Reading a Nanobody Interface, One Mutant at a Time

The surface that this binder covers is part loop and part strand. A greasy, proline-containing loop lies beside a strand that carries acidic side chains, so the site offers both something to pack against and negative charge to pair with. It belongs to a bacterial UDP-glucose/GDP-mannose dehydrogenase C-terminal domain-containing protein, and the binder is a nanobody. No binding measurements enter this handout; structures and effects alike are predictions.

Target sequence: MPRHVIGLIQDGLNEYEKAIKGSKILIIGVAYKPDIDDIRESPALDIIGLLKRKGADVVYHDPYIPQLIVEETFEMECVIDLNGAVSDADCVVIVTNHSNYDYEAILAASKCIVDTRNALGQLGRNNPKVFRL
Starting nanobody: EVQLQESGGGLVQAGGSLRLSCAASGRTDSTYSYGWFRQAPGKEREFVAEIFVRRGSTYYADSVKGRFTISRDNAKNTVYLQMNSLKPEDTAVYYCAALEFVGGAKIYWGQGTQVTVSS

Modelled complex:
């Protein structure tokens, strides 16, 4: 699953003639399941690790996970400004579909968005910004 | 709950410098990061900079990167924003913010301090 998500991210960035290297990528949701504070075995950790090794500038937001470490090397902390991070990102990636996110607002502010959980539902249909599993 | 008080705003000529301060008081033990945001007349509040309490790592909006520096004095619970090479476009009310995790993420805001950059 994580490598397939990387492929979707590259597809999204390609529409703007960008490589993963040097791109700003926002991960939305890093908990293992929606609405919990457990990150163990979350696919977000593998996705972040792959992106970091490809030279992306990765940040994340999760209302339940204040900090994380990937591969005992990449320490990261939840950004304060979700809305600004969405609009600044070259690609937004929804990994955990927490129920307290405003997905319509996130979609509207995104340049492109990869949805790994069908968090967007009908909002993501026929939208050229949206790349789905 | 954390309480935030900004100071140091004022009038400055383009190309000049100004340093903002944000004193944090009350309950600060749940604070994971502090940030600066700004709001120009008729615009939405926008992110400027963030500093994380534990590691001291920082993030900046592209529009201020290289010109602004966020820092923190741990002993005083005070956050600073050093603003260099100021432009008229930097004119705004600047707000200090704190990110806390208490039953989930929550942002607390200061009252704001006016920065005016004249050409």
């Amino acid at each position: 699953m994580p490598r397939h998500v990387i492929g979707l991210i590259q597809d999204g960035l390609n529409e703007y003639e960008k490589a993963i290297k040097g791109s700003k990528i926002l991960i939305i949701g890093v908990a293992y399941k929606p609405d919990i504070d457990d990150i163990r075995e979350s696919p977000a950790l593998d996705i972040i690790g792959l992106l970091k090794r490809k030279g992306a500038d990765v940040v994340y937001h999760d209302p339940y996970i204040p900090q994380l470490i990937v591969e005992e090397t990449f320490e990261m902390e939840c950004v304060i400004d979700l809305n600004g991070a969405v609009s600044d990102a070259d690609c937004v990636v929804i990994v955990t579909n927490h129920s307290n996110y405003d997905y319509e607002a996130i979609l509207a502010a995104s340049k492109c968005i990869v949805d790994t959980r069908n968090a967007l539902g009908q909002l993501g249909r026929n939208n050229p910004k949206v790349f789905r599993l | 709950e954390v309480q935030l008080q900004e100071s140091g705003g004022g009038l400055v000529q383009a190309g000049g410098s100004l340093r903002l301060s944000c004193a944090a008081s009350g309950r600060t033990d749940s604070t994971y990061s502090y940030g600066w945001f700004r709001q120009a007349p008729g615009k939405e509040r926008e992110f400027v900079a963030e500093i994380f309490v534990r590691r001291g790592s920082t993030y900046y909006a592209d529009s201020v990167k290289g010109r602004f520096t966020i820092s923190r004095d741990n002993a005083k619970n005070t956050v600073y924003l050093q603003m260099n090479s100021l432009k008229p476009e930097d004119t705004a009310v600047y707000y200090c913010a704190a990110l806390e995790f208490v039953g989930g993420a929550k942002i607390y805001w200061g009252q704001g301090t006016q920065v005016t950059v004249s050409s």

Numbering simply runs along each chain as shown. In the starting model, the binder's F101 (CDR3) packs across target P63, Y64, I65, P66 and C78. Binder F37, F47, E50, L99 and I107 gather around target I80, while F52 (CDR2) covers E77 and C78. Binder R54 and R55 (CDR2) form salt bridges with target E75, and R54 also pairs with E77. Each mutant below is built on the running best, the strongest design so far, and is compared with it.

If we swap in T31I+Y32N, two neighboring CDR1 mutations, does the binder hold onto the target any differently?
Result: Yes, it is predicted to hold on better, and both mutations carry forward. Y32 packs on target P66; N32 still does, and its side chain adds an H-bond to the P66 backbone. Position 31 has no steady target contact before or after, and R54 loses an H-bond to target Q67. The polar asparagine may suit the exposed P66 backbone, though the pair is not separated.

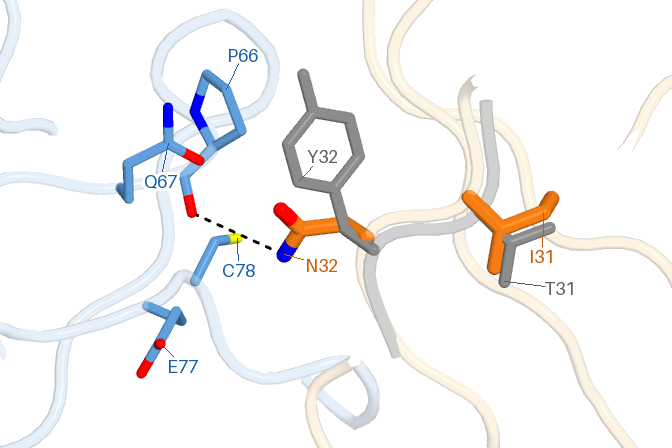
Close-up of T31I+Y32N near target P66, Q67, E77 and C78, with the old side chains gray, the new ones orange and the target residues blue. These views use one predicted model apiece and draw its polar contacts as dashes; the text follows the consensus of the predictions, so the two can differ.

Could G35S+R55L, at the end of CDR1 and in CDR2, weaken the interaction with the target?
Result: Yes, it likely weakens it, so the running best stays. S35 packs on target I80, which G35 only grazes. R55 makes a salt bridge with target E75 and E77 and an H-bond to the E75 backbone; L55 keeps the packing but loses both. N32 also loses its contacts with P66. The likely cost is arginine's positive charge beside two glutamates, but the mutations come together.

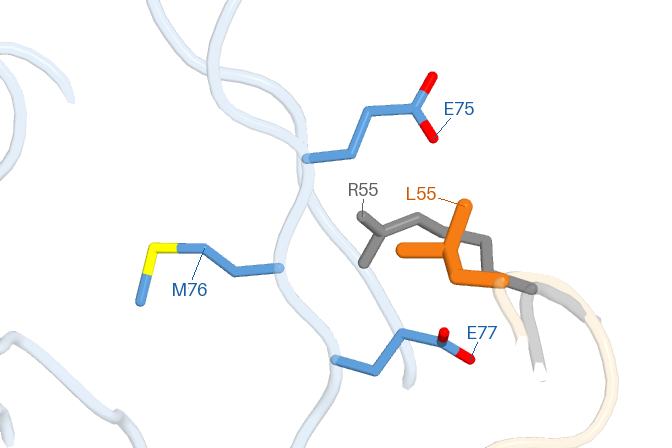
Close-up of R55L near target E75, M76 and E77.

Does G104D+A105L, side by side in CDR3, damage binding to the target?
Result: It does; binding is predicted to suffer badly, and the running best is unchanged. D104 packs on target Y64, where G104 makes only light contact. L105 keeps both the packing on P63 and the backbone-to-backbone H-bond that A105 makes. Elsewhere, R55 loses its salt bridge with E77 and I107 its packing on I80. The added bulk and negative charge may disturb the fit of this loop, but the local contacts alone do not explain so large a drop.

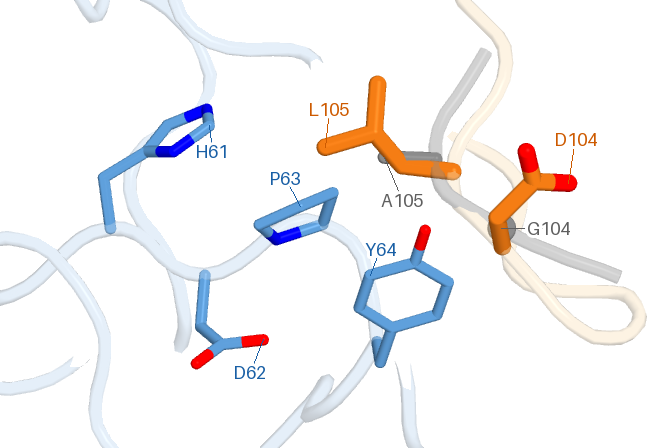
Close-up of G104D+A105L near target H61, D62, P63 and Y64.

Is E50Y, a single CDR2 mutation, affinity-enhancing, affinity-reducing or neutral toward the target?
Result: Affinity-reducing, by a large predicted margin; E50 stays. E50 packs on target V79 and I80, and its side chain H-bonds to the I80 backbone. With Y50 the model no longer settles on a trustworthy way of docking, so there are no new contacts to read. A bulky aromatic ring probably cannot replace the small, charged side chain here.

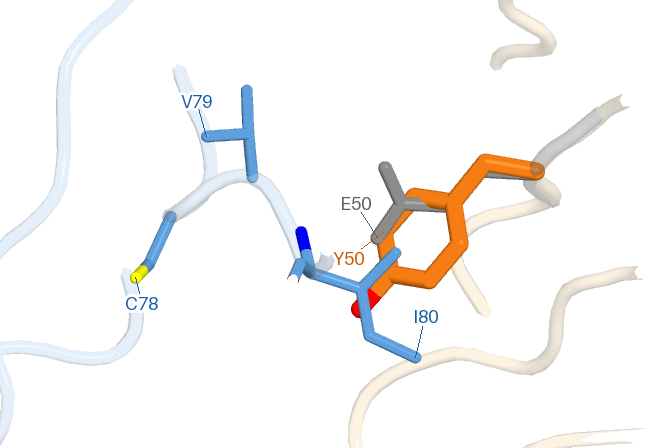
Close-up of E50Y, laid onto the earlier design's pose, near target C78, V79 and I80.

If we swap in N32Y+F52G, in CDR1 and CDR2, does the binder hold onto the target any differently?
Result: Yes, it is predicted to lose much of its hold, and neither mutation is kept. N32 contacts P66, and F52 packs on target E77 and C78; the mutant has no reliable docked arrangement. Since the starting design docks with Y32, losing the F52 ring is the more plausible problem, though this mutant cannot prove it.

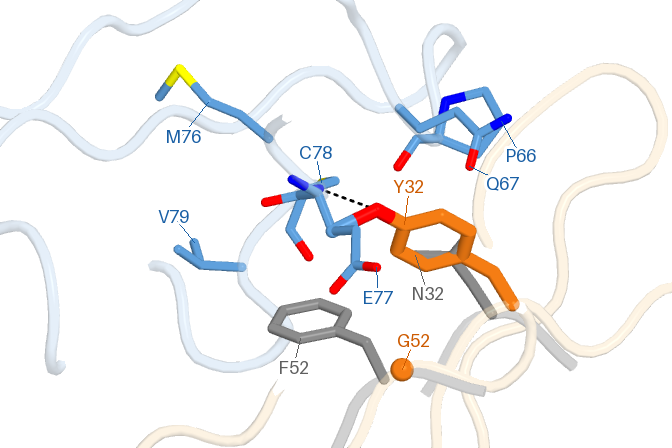
Close-up of N32Y+F52G near target P66, Q67, M76, E77, C78 and V79.

Could R54H+F101W, in CDR2 and CDR3, weaken the interaction with the target?
Result: Yes, it likely weakens it severely, and the running best stands. R54 has a salt bridge with target E75, and F101 packs on P63, Y64, I65, P66 and C78. The mutant gives no dependable pose. Tryptophan is aromatic too, but larger, and may not fit where phenylalanine does; histidine's weaker positive charge could also contribute.

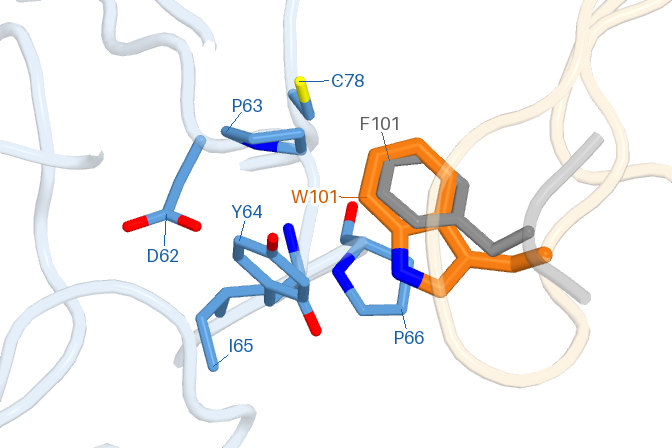
Close-up of F101W near target D62, P63, Y64, I65, P66 and C78.

Does N32R+L99F, in CDR1 and CDR3, damage binding to the target?
Result: It does, with a large predicted loss, so N32 and L99 remain. N32 bonds to the P66 backbone and packs on that residue, while L99 packs on target I80. Neither replacement has a contact that can be trusted, because the docking itself becomes uncertain. Both new side chains are bigger, so crowding is a reasonable guess, but blame cannot be divided between them.

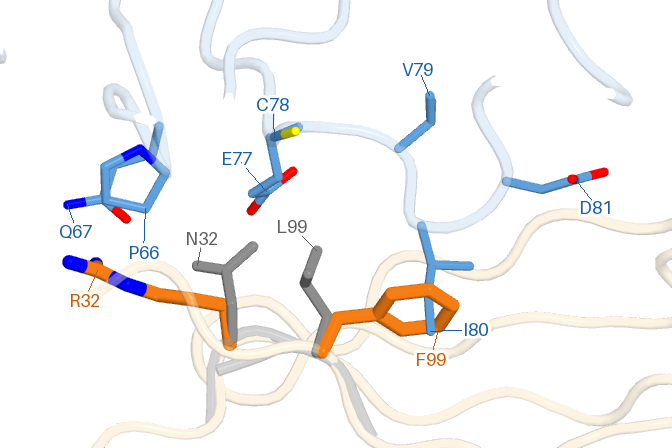
Close-up of N32R+L99F, laid onto the earlier design's pose, near target P66, Q67, E77, C78, V79, I80 and D81.

Is S33T+F101T, in CDR1 and CDR3, affinity-enhancing, affinity-reducing or neutral toward the target?
Result: Affinity-reducing, and strongly so in the predictions; the running best does not change. S33 makes only slight contact with target I80, whereas F101 spans five target residues. No confident arrangement survives in the mutant. Threonine is smaller than phenylalanine and has no ring, so it probably cannot fill the same greasy surface, although S33T is not tested apart.

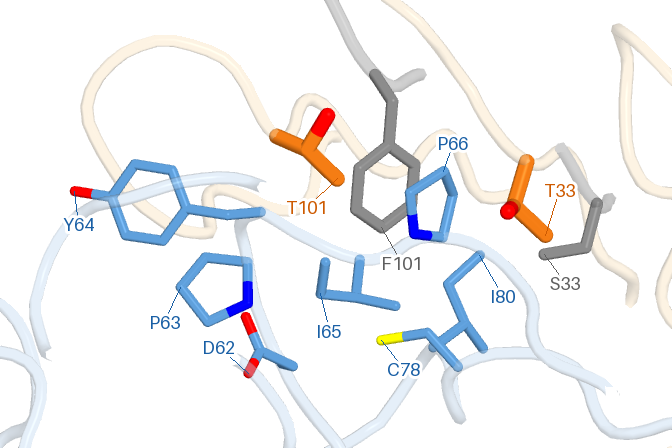
Close-up of S33T+F101T near target D62, P63, Y64, I65, P66, C78 and I80.

If we swap in R54K+S57V, both in CDR2, does the binder hold onto the target any differently?
Result: Not really; the prediction is about the same, and the running best is retained. R54 has a salt bridge with target E75, while K54 only skims Q67. S57's faint contact with E77 disappears with V57. Lysine keeps the positive charge near the acidic strand, which may be why losing the direct pairing costs so little.

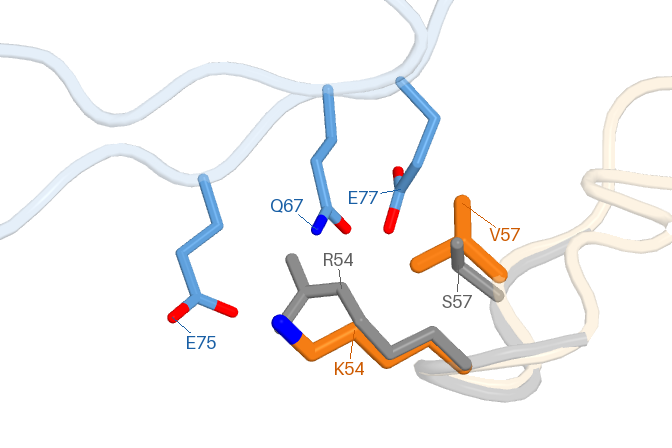
Close-up of R54K+S57V near target Q67, E75 and E77.

Could G35I+I107V, in CDR1 and CDR3, weaken the interaction with the target?
Result: Yes, it likely weakens it greatly, and neither mutation is adopted. G35 lies lightly against target I80, and I107 packs on the same residue. The mutant's docking is too uncertain to yield contacts. Isoleucine is far bulkier than glycine, so crowding at position 35 is one possible cause; I107V is a much milder change.

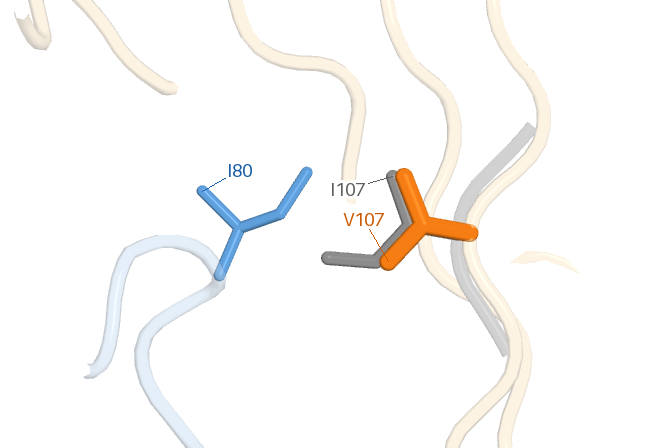
Close-up of I107V, laid onto the earlier design's pose, near target I80.

Does R55Y, a lone CDR2 mutation, damage binding to the target?
Result: It does; a large loss is predicted, and R55 stays. R55 combines packing and a salt bridge with target E75 and E77 with an H-bond to the E75 backbone. Y55 still packs on E75 and H-bonds to it, but cannot form a salt bridge. N32's contacts with P66 and R54's salt bridge with E75 vanish too. The lost positive charge is the likely reason.

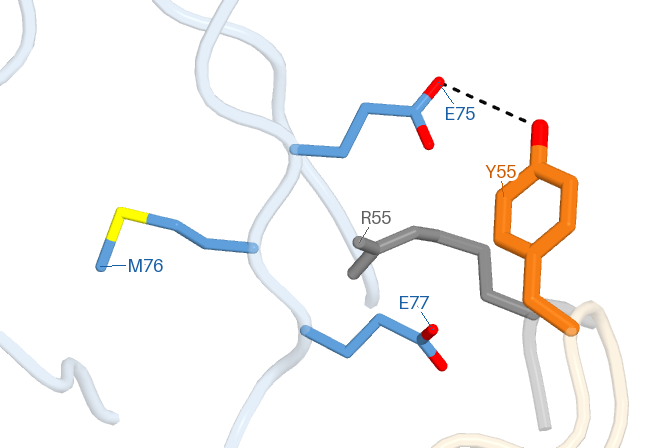
Close-up of R55Y near target E75, M76 and E77.

Is G35L+R55Y, in CDR1 and CDR2, affinity-enhancing, affinity-reducing or neutral toward the target?
Result: Affinity-reducing, again with a large predicted drop, so the running best holds. G35 grazes I80 and R55 grips the acidic strand; in the mutant, no pose is reliable enough to show what replaces them. R55Y is already harmful alone, which probably accounts for much of this, and the effect of G35L cannot be read separately.

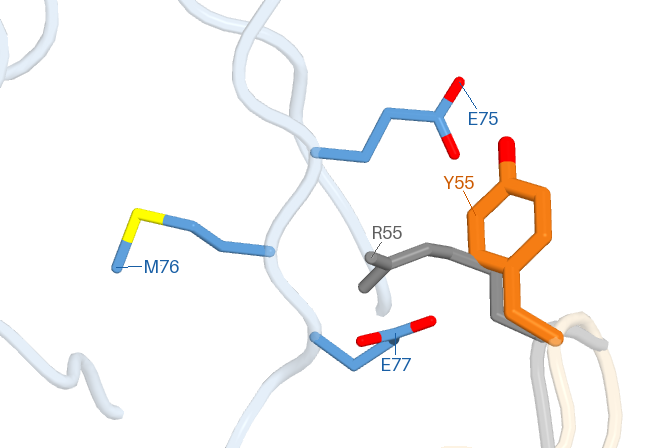
Close-up of R55Y, laid onto the earlier design's pose, near target E75, M76 and E77.

If we swap in G104P+I107V, both in CDR3, does the binder hold onto the target any differently?
Result: Yes, it is predicted to hold on better, and both mutations join the running best. P104 packs on target Y64, which G104 merely brushes, and V107 keeps the packing on I80. Binder D62, in the framework, loses a salt bridge with target K24. Proline's greasy ring probably gives Y64 more to pack against. Since I107V is present here, G35I looks the likelier culprit in the earlier G35I+I107V mutant.

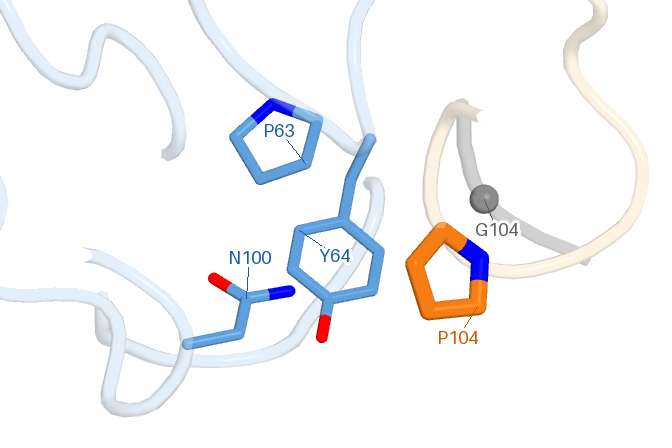
Close-up of G104P near target P63, Y64 and N100.

Could E100A, a single CDR3 mutation, weaken the interaction with the target?
Result: Unlikely; it is predicted to strengthen it, and A100 is carried forward. Neither E100 nor A100 has a steady target contact, so the contacts do not explain the gain. Removing a negative charge from a binder that faces an acidic strand may help, but that is only an inference.

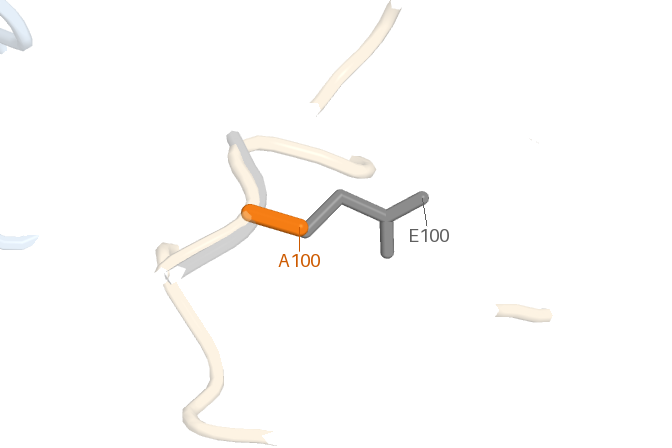
Close-up of E100A, with no target residue close enough to be drawn.

Does R55E+F101L, in CDR2 and CDR3, damage binding to the target?
Result: It does; binding is predicted to suffer heavily, and the running best is untouched. R55 pairs with target E75, and F101 covers the P63 to P66 loop and C78. The mutant has no trustworthy pose. Glutamate would put negative charge against negative charge, and leucine lacks the aromatic ring; either could hurt, and they are not separated.

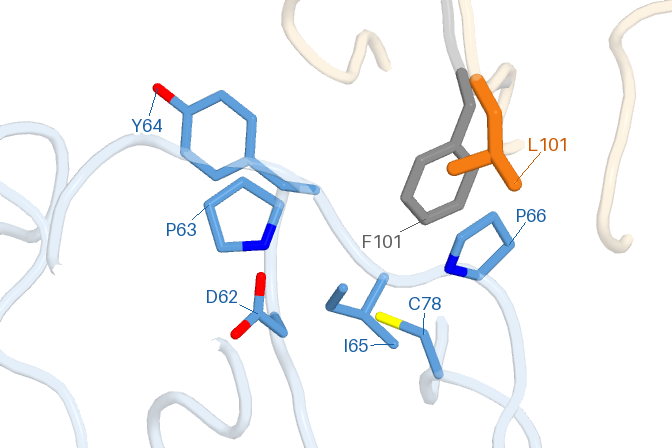
Close-up of F101L, laid onto the earlier design's pose, near target D62, P63, Y64, I65, P66 and C78.

The overall best is therefore the design carrying T31I, Y32N, E100A, G104P and I107V, predicted to bind far better than the starting nanobody.

Final nanobody: EVQLQESGGGLVQAGGSLRLSCAASGRTDSINSYGWFRQAPGKEREFVAEIFVRRGSTYYADSVKGRFTISRDNAKNTVYLQMNSLKPEDTAVYYCAALAFVGPAKVYWGQGTQVTVSS

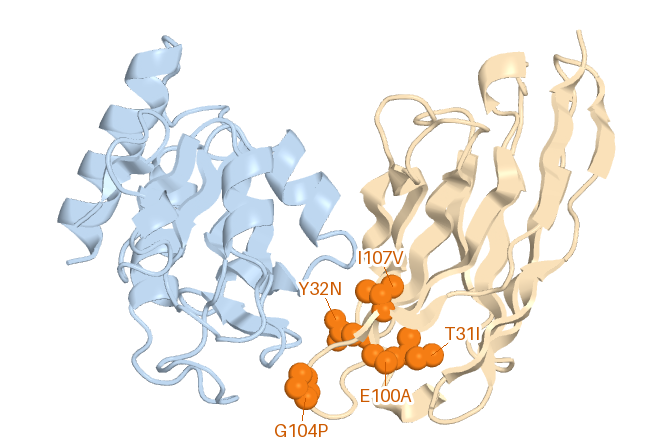
The whole final complex, with the target pale blue, the binder pale orange and the side chains that differ from the start shown as orange spheres.

What does this target want from a binder? The predictions favor positive charge facing target E75 and E77. Arginine at 55 is the firmest case, since tyrosine fails there even alone; leucine and glutamate also do poorly, though in company. Position 54 seems to accept lysine as well as arginine. At 50, the predictions favor keeping glutamate, which bonds to the I80 backbone, over tyrosine.

For the loop from P63 to P66, they favor phenylalanine at 101. Tryptophan, threonine and leucine all accompany large losses, but always beside a second mutation. F52 and L99 also look worth keeping, with the same doubt. Asparagine at 32 suits P66, proline at 104 suits Y64, and a modest greasy side chain at 107 suits I80, although each gain came from a pair.

What to avoid is bulk at position 35, acidic residues facing the glutamates, and aspartate at 104 together with leucine at 105; the first and last of these rest on paired mutations. Finally, E100A is a reminder that a residue without target contacts can still matter in the predictions.